Scientist: What surface of the target does this binder cover?

Colleague: A largely hydrophobic stretch of helices and loops on a phosphoserine phosphatase from Actinomycetota, with polar residues along its edges. The binder, a 93-residue minibinder, meets it mainly with its N-terminal loop and first two helices. Every structure and outcome we discuss is computed, and none is measured.

Scientist: The target sequence is: MRQRLALLAEHNLTMSAIAQVISTLHPLPGAKDFLDALREKTQVIILSDTFEQFGLPFMRQLGMPTLLCHRLIVENDSIVDFELRQVDQKRRAVEAFKALNYRVAAAGDSYNDTAMLASADAGFLFHAPDNVIAEFPQFPSLSSFSELLEHLSGALDL

The starting binder, our first reference, is: GGDFLFLSEEQRRRFLIRLLEIIRQNASADSPEALEAVFELFDGDYYELLFDFDDDDDDRRRARRRFFRLFRAVGFSDEEIERNYQEFIRRRR

Co-folded model of the target and the binder:
């Protein structure tokens, strides 16, 4: 990974260039309204394998929910290193909150979320690919933010 | 989701295309390692989607078509795309 970061700098893929591209992206319609509605009922944490420099612009558009992710090390606009917050961080975050005696409901959209979903007290697939849905039938598959709000709320008796 | 929670698949693809365009436009070298680093650093789920297929030949052909469509949109020639595709397949774990 670190050797490959030098290749990005050699090709002018700087933090400023990436940030400019990120500025053209926006969360799914309805995502902010969903998070706002859910946060009226419970605490919400976003678990992502992104880096905080990439994720913060989206968090600003979503009302600054708590984001647990990784971190890039930037020097003179070049990405020179990274810090993983934790290996297997999505699953381990759920386990940590359960160790603090919280009940955890989790949602994810991909294969690499399935360990997190299995560790939660209730796990849900949201906008997941058909092959993930078929392989993990134990997780209800949801396709709208209203379904997601209902099922997360119901799982936590909210 | 991938590296950007609540992004559509189309937006994730456009993000990748824009990053690959930056690399291509500044290429003093056409390096498969640099192109692969973009996928690993910024959207590992999309990388897995492109190359995560079983023994089904239809899935392989579909994944290959997605790869070629992505790189053509960036402006790579079919020869360049084939070379990068074979390198990505070789590196897959």
């Amino acid at each position: 990974m670190r050797q490959r970061l030098a290749l990005l700098a050699e090709h002018n893929l700087t933090m400023s260039a990436i940030a400019q591209v990120i500025s053209t992206l926006h969360p799914l319609p309805g995502a902010k309204d969903f998070l706002d509605a859910l946060r009226e009922k419970t605490q919400v944490i976003i678990l992502s394998d992104t880096f905080e420099q990439f994720g913060l612009p989206f968090m600003r558009q979503l009302g600054m929910p708590t984001l647990l992710c990784h971190r890039l090390i930037v020097e003179n606009d070049s990405i020179v290193d990274f810090e993983l917050r934790q290996v297997d961080q999505k699953r381990r975050a759920v386990e940590a909150f359960k160790a603090l005696n919280y009940r955890v409901a989790a949602a994810g959209d991909s294969y690499n979320d399935t360990a997190m979903l299995a560790s939660a007290d209730a796990g849900f697939l949201f906008h997941a690919p058909d092959n993930v849905i078929a392989e993990f039938p134990q997780f209800p598959s949801l396709s709208s933010f209203s379904e997601l709000l209902e099922h997360l709320s119901g799982a936590l008796d909210l | 989701g991938g590296d950007f929670l609540f992004l559509s698949e189309e937006q994730r693809r456009r993000f990748l295309i824009r990053l690959l365009e930056i690399i291509r436009q500044n290429a003093s070298a056409d390096s498969p390692e640099a192109l692969e680093a973009v996928f690993e650093l910024f959207d590992g789920d999309y990388y897995e989607l492109l190359f995560d297929f079983d023994d089904d030949d239809d899935d392989r052909r579909r994944a290959r078509r997605r790869f070629f469509r992505l790189f053509r949109a960036v402006g790579f020639s079919d020869e360049e795309i084939e070379r990068n595709y074979q390198e990505f397949i070789r590196r897959r774990r």

What is the predicted effect on complex formation of p.Phe4Tyr, in the binder's N-terminal loop?

Colleague: It is predicted to be about unaffected, so the reference stays. The added hydroxyl makes the ring more polar, and it moves from the target's Phe54 and Phe58 to Ser48. Binder Gln11 also gains contact with target Leu25. The original aromatic packing appears dispensable here.

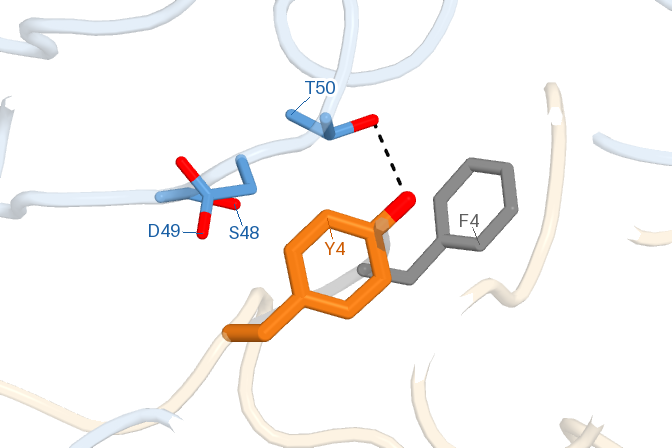
The p.Phe4Tyr site near target Ser48, Asp49 and Thr50, with the old binder overlaid on the new pose, the old side chain gray, the new one orange and target residues blue. In every panel, a dashed line is a polar contact in that particular model; a bond that most other predictions lack is treated as absent in the text.

Scientist: If p.Gly2Phe were made in the same loop, would binding suffer?

Colleague: No, it is predicted to improve, and this becomes the reference. Gly2 only grazes target Asp109, and Phe2 has no lasting target contact, so direct packing doesn't explain it. Elsewhere, binder Asp3 gains a salt bridge with target Lys90, and binder Glu40 packs against target Met1. Replacing flexible glycine may favour a different loop conformation.

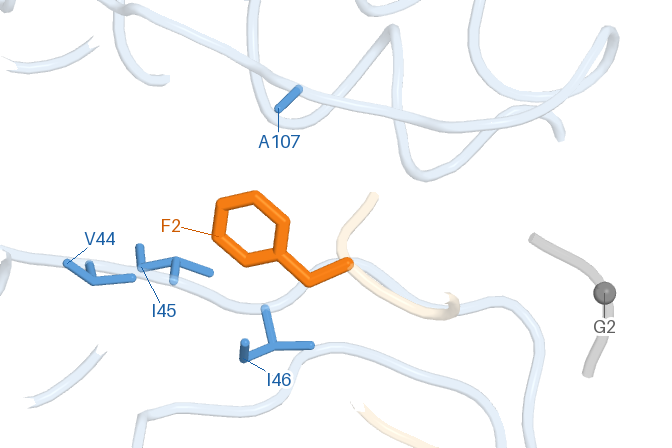
The p.Gly2Phe site near target Val44, Ile45, Ile46 and Ala107, with the old binder overlaid on the new pose.

Scientist: Would p.Ala27Ile, just past helix 1, count as affinity-maturing?

Colleague: No, it erodes predicted affinity and is dropped. Ala27 lightly brushes target His11, while the variant cannot be placed reliably on the target. A larger, β-branched side chain may fit this loop poorly, though there are no new contacts to confirm that.

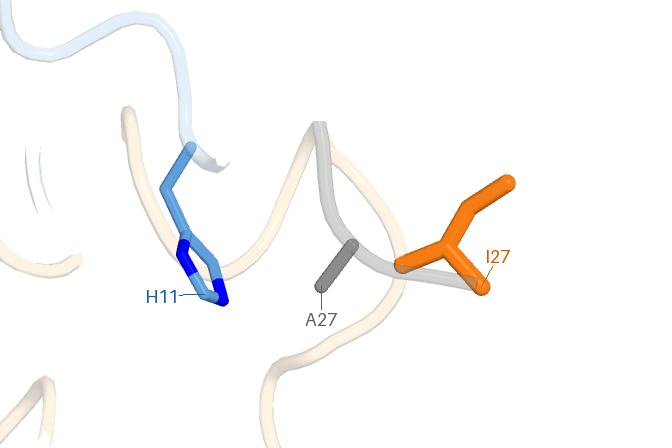
The p.Ala27Ile site beside target His11.

Scientist: Does p.Phe6Leu + p.Ile22Phe + p.Glu40Asp give a stronger or weaker binder?

Colleague: Far weaker in the prediction, so we keep the reference. There, loop residue Phe6 packs against target Ile46 and Leu62, Ile22 in helix 1 against target Leu13, and Glu40 in helix 2 touches target Met1 and pairs with Arg4. The variant has no dependable bound structure. Lost ring surface, added bulk or a shorter acid could each be responsible.

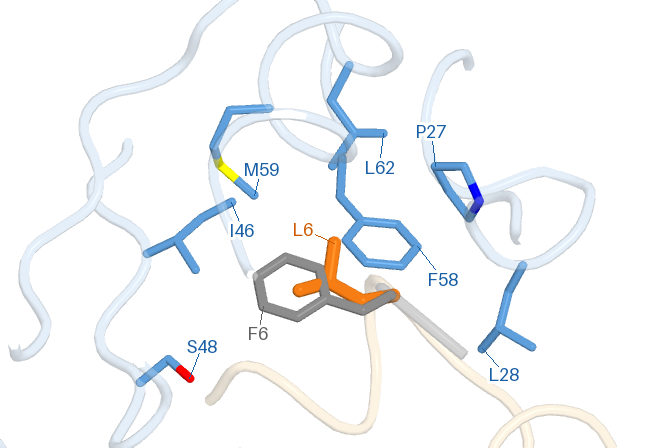
The p.Phe6Leu site among target Pro27, Leu28, Ile46, Phe58 and Leu62.

Scientist: How should p.Asn26Ser, at the end of helix 1, affect complex formation?

Colleague: It is expected to change little, and the reference stands. Asn26 lies against target His11 and Asn12 and hydrogen-bonds to the latter, whereas the shorter serine keeps only His11. Binder Phe4 gains target Ile46, and binder Leu5 gains Ala107 and Gly108. The hydrogen bond may be worth little, or these gains may offset it.

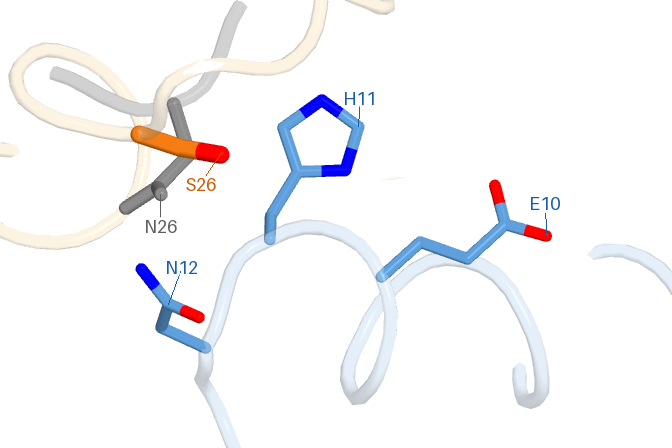
The p.Asn26Ser site beside target Glu10, His11 and Asn12.

Scientist: Would binding suffer with p.Asp3Lys + p.Gln11Met + p.Phe15Leu?

Colleague: Yes, it is predicted to suffer, and the set is dropped. Binder Asp3 normally bonds to target Ser48 and Lys90. In helix 1, Gln11 hydrogen-bonds to the backbone of target His26, and Phe15 covers target Val21, Ile22 and Leu25. The variant's placement is uncertain. Lysine could repel Lys90, methionine lacks the amide and leucine covers less surface, but this step cannot separate them.

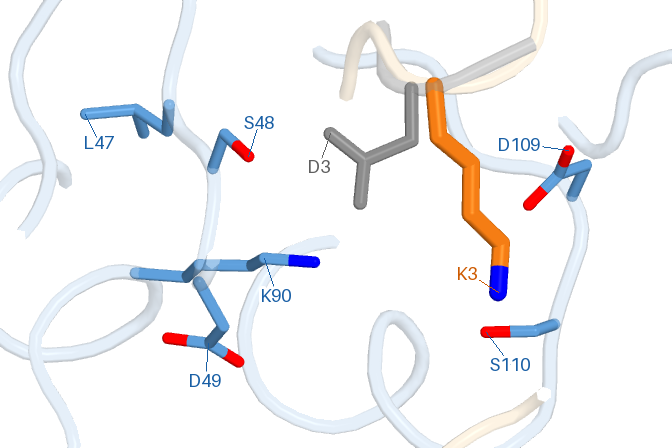
The p.Asp3Lys site near target Ser48, Asp49, Lys90 and Asp109.

Scientist: Would p.Phe6Tyr + p.Leu19Met + p.Leu41Asn mature affinity?

Colleague: No, predicted affinity falls sharply, so nothing carries forward. The reference has Phe6 on target Ile46 and Leu62, Leu19 of helix 1 on target Val21, and Leu41 of helix 2 on target Leu5 and Phe51. No trustworthy complex emerges for the variant. Burying a hydroxyl or amide without a partner is costly, which makes Tyr6 and Asn41 plausible suspects.

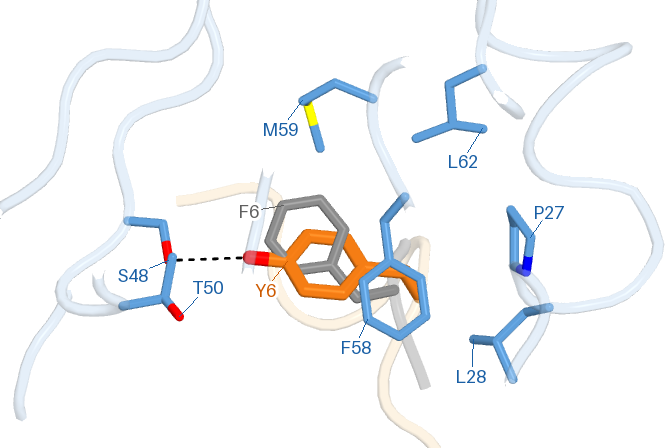
The p.Phe6Tyr site among target Pro27, Leu28, Phe58 and Leu62.

Scientist: Is the binder stronger or weaker with p.Phe4Leu + p.Val38Met + p.Leu41Arg?

Colleague: Much weaker, by prediction, and the reference holds. Binder Phe4 has no stable target contact in this reference, and Val38 in helix 2 only skims target Leu8 and Leu13. The variant's binding mode is unresolved. Arginine puts a charge where Leu41 meets target Leu5 and Phe51, a likely mismatch, although the other replacements may contribute.

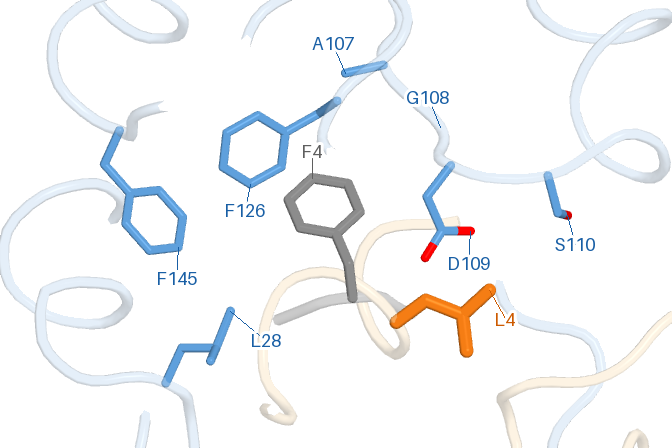
The p.Phe4Leu site near target Leu28, Asp109, Phe126 and Phe145.

Scientist: What do you predict for complex formation with p.Asp3Gly + p.Gln11Val + p.Asn26Thr?

Colleague: It is predicted to stay about level, leaving the reference in place. Gly3 gives up the bonds to target Ser48 and Lys90 and just brushes Asp109. Val11 trades the hydrogen bond to target His26 for packing on Leu25. Thr26 still touches target His11 and Asn12 but now hydrogen-bonds to His11, and binder Ile22 also reaches Asn12. The original polar bonds seem replaceable, at least in this combination.

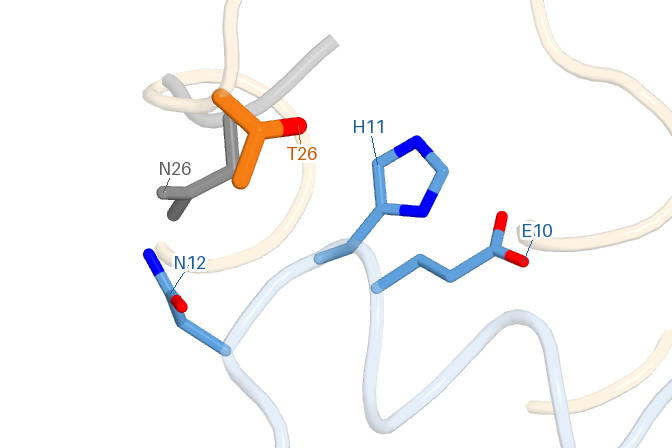
The p.Asn26Thr site beside target Glu10, His11 and Asn12.

Scientist: Would p.Leu7Glu + p.Glu36Arg + p.Leu41Phe harm binding?

Colleague: Yes, the prediction worsens, and we discard them. In the reference, loop residue Leu7 rests on target Leu25 and Phe58, Glu36 in helix 2 pairs with target Arg4, and Leu41 meets target Leu5 and Phe51. The variant cannot be positioned with confidence. Possible causes are a charge on a hydrophobic patch, repulsion from Arg4, or a ring too bulky for position 41.

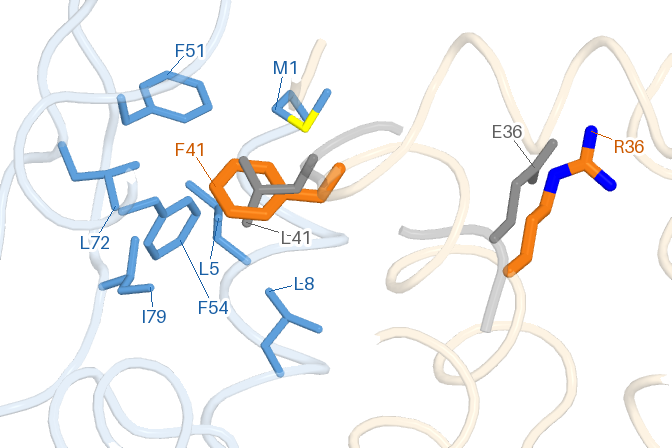
The p.Leu41Phe and p.Glu36Arg sites, with target Met1, Leu5, Leu8, Phe51 and Phe54.

Scientist: Is p.Phe4Met an affinity-maturing replacement?

Colleague: No, predicted affinity stays about flat, and it isn't adopted. Where Phe4 has no persistent partner, flexible methionine settles against target Thr50, Gly55, Phe58 and Met59. Binder Asp45, however, comes close to the like-charged target Asp109, which might cancel the benefit.

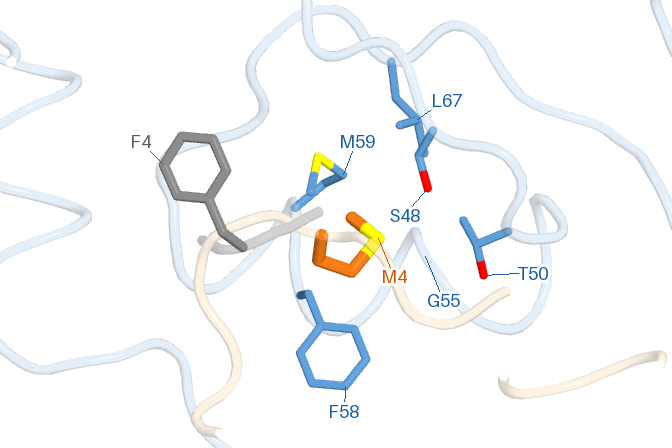
The p.Phe4Met site among target Thr50, Gly55, Phe58 and Met59, with the old binder overlaid on the new pose.

Scientist: Would you call the binder stronger or weaker with p.Phe2Pro?

Colleague: Neither; it is predicted to be comparable, so Phe2 stays. The phenylalanine holds no steady target contact, and proline merely grazes target Thr50. Both restrict the backbone more than glycine does, which fits the idea that this position acts through loop shape.

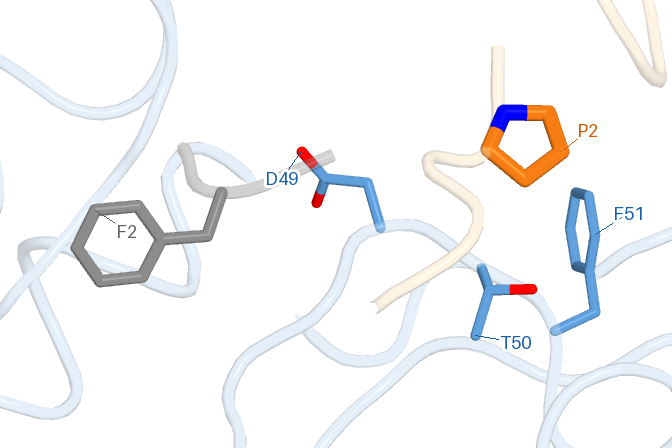
The p.Phe2Pro site near target Asp49, Thr50 and Phe51, with the old binder overlaid on the new pose.

Scientist: What would p.Gly1Trp, at the binder's very tip, do to complex formation?

Colleague: Complex formation is predicted to be disfavoured, and the glycine is kept. Gly1 has no regular partner, while tryptophan packs against target Phe51. Binder Leu41 loses Phe51 and picks up target Met1 and Leu8. The large ring may be competing for surface already in use, but the contacts alone don't explain the decline.

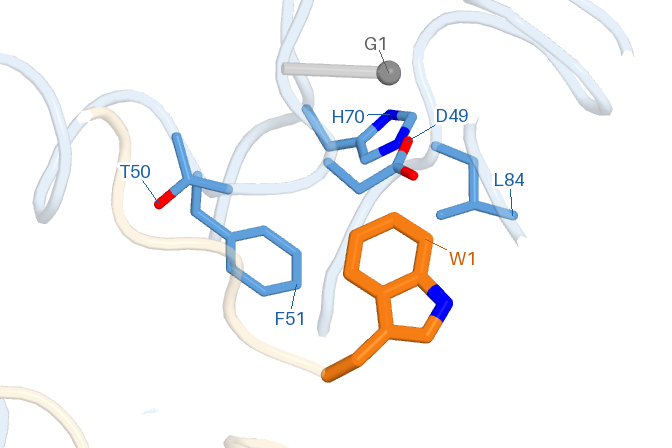
The p.Gly1Trp site near target Thr50, Phe51, His70 and Leu84, with the old binder overlaid on the new pose.

Scientist: If p.Leu5Pro + p.Gln11Glu + p.Leu49Arg were made, would binding suffer?

Colleague: No, it is predicted to improve greatly, and this becomes the reference. Loop residue Leu5 only brushes target Ile46, whereas Pro5 packs against it. Glu11 keeps the hydrogen bond to the backbone of target His26, and position 49, in helix 3, has no steady target contact before or after. Binder Phe4 gains target Phe54, and binder Leu41 trades Phe51 for Met1 and Leu8. Binder Phe6 loses target Leu62, and Glu40 loses Met1. Proline may stiffen the loop in a useful shape, and arginine may suit an exposed site, but no replacement can take sole credit.

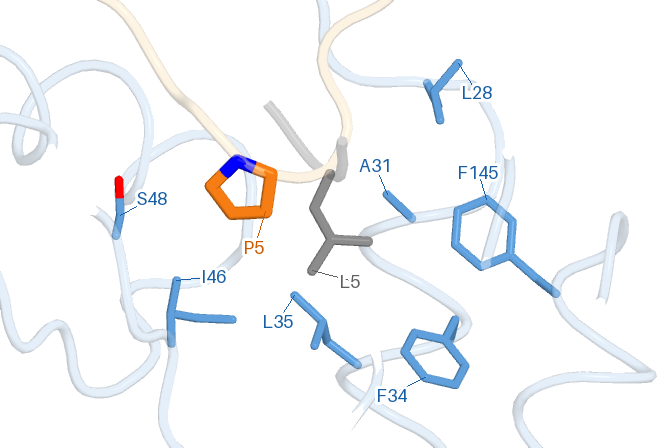
The p.Leu5Pro site near target Leu28, Phe34, Ile46 and Phe145.

Scientist: Would p.Phe15Leu + p.Arg18Glu + p.Phe42Ile mature affinity?

Colleague: No, modelled affinity drops, and the reference remains. Leu15 keeps target Val21 and Leu25 but loses Ile18 and Ile22. Further along helix 1, Glu18 keeps target Val21 but lacks arginine's hydrogen bond to Thr24. In helix 2, Phe42 covers target Leu8, Ile18 and Phe54, while isoleucine scarcely reaches Phe54. Binder Leu41 also loses target Phe82, and binder Asp3 nears the like-charged Asp113. New contacts from binder Leu19 to target Ile18 and Asp3 to Ser48 apparently don't make up for the thinner packing.

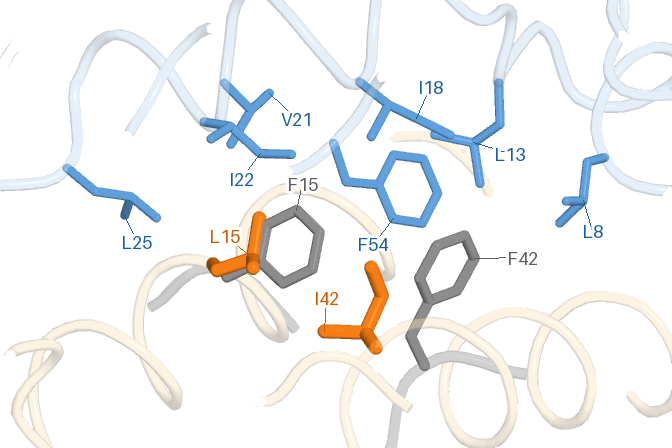
The p.Phe15Leu and p.Phe42Ile sites against target Leu8, Ile18, Val21, Ile22, Leu25 and Phe54.

Scientist: Does p.Ile23Pro + p.Phe39Glu + p.Asp45Glu make a stronger or weaker binder?

Colleague: A far weaker one is predicted, and the set is rejected. Ile23 packs on target His11 and Leu13, but proline keeps only His11 and may distort helix 1. Position 39, in helix 2, has no steady target contact either way. Unlike Asp45, Glu45 in helix 3 packs against target Tyr111 and hydrogen-bonds to its backbone and to Asn112. Yet the binder shifts, with Phe15 losing target Ile18, Leu19 losing Leu13 and Asn26 losing His11. Those losses may outweigh the new bonds.

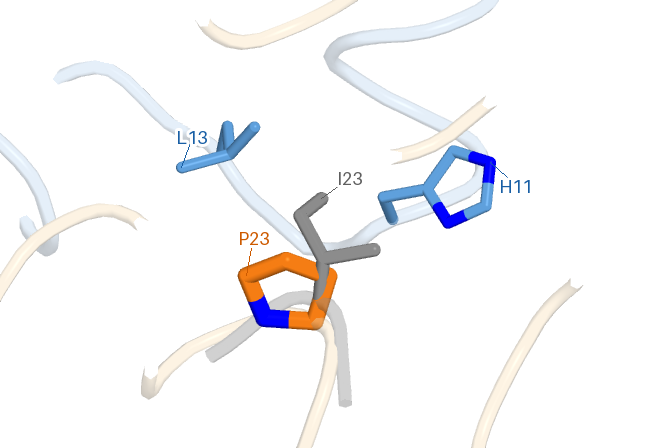
The p.Ile23Pro site beside target His11 and Leu13.

Scientist: Which design comes out best overall?

Colleague: The one carrying p.Gly2Phe + p.Leu5Pro + p.Gln11Glu + p.Leu49Arg. It is predicted to bind far better than the start, with a confidently modelled interface. Its sequence is: GFDFPFLSEEERRRFLIRLLEIIRQNASADSPEALEAVFELFDGDYYERLFDFDDDDDDRRRARRRFFRLFRAVGFSDEEIERNYQEFIRRRR

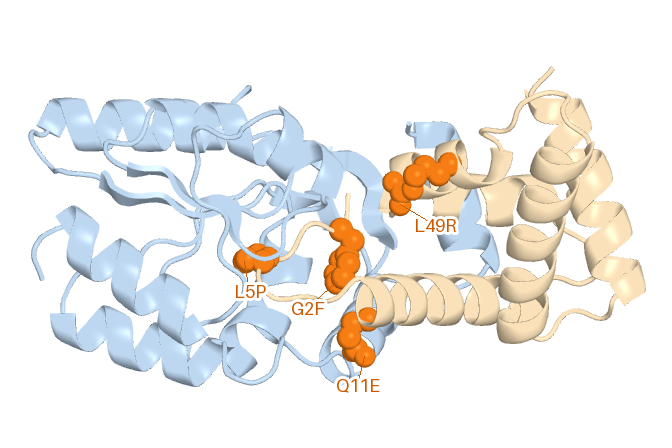
The whole final complex, with the target pale blue, the binder pale orange and side chains that differ from the start as orange spheres.

Scientist: So what does this target want from a binder?

Colleague: The predictions favour continuous hydrophobic coverage. In the binder's loop, Pro5 sits on target Ile46 and Leu7 on Leu25 and Phe58, while Phe6 lies among Ala31, Phe34, Leu35, Phe126 and Phe145 and pairs its backbone with Leu28. Helix 1 offers aromatic Phe15 and aliphatic Leu19, Ile22 and Ile23 to the target surface from His11 to Leu25. Helix 2 sets Leu41 and Phe42 around target Leu8.

At the edges, the best design pairs binder Asp3 with target Lys90, Glu40 with Arg4, Glu11 with the His26 backbone and Arg18 with Thr24. There is some latitude at binder positions 3 and 11, while position 4 accepts tyrosine or methionine, position 26 serine or threonine, and position 2 does better with phenylalanine or proline than glycine.

The predictions disfavour tryptophan at position 1 and isoleucine at 27. On the weaker evidence of combined replacements, they also argue against shrinking Phe6, Phe15 or Phe42, adding polarity at 6, 7 or 41, and putting proline at 23 within helix 1.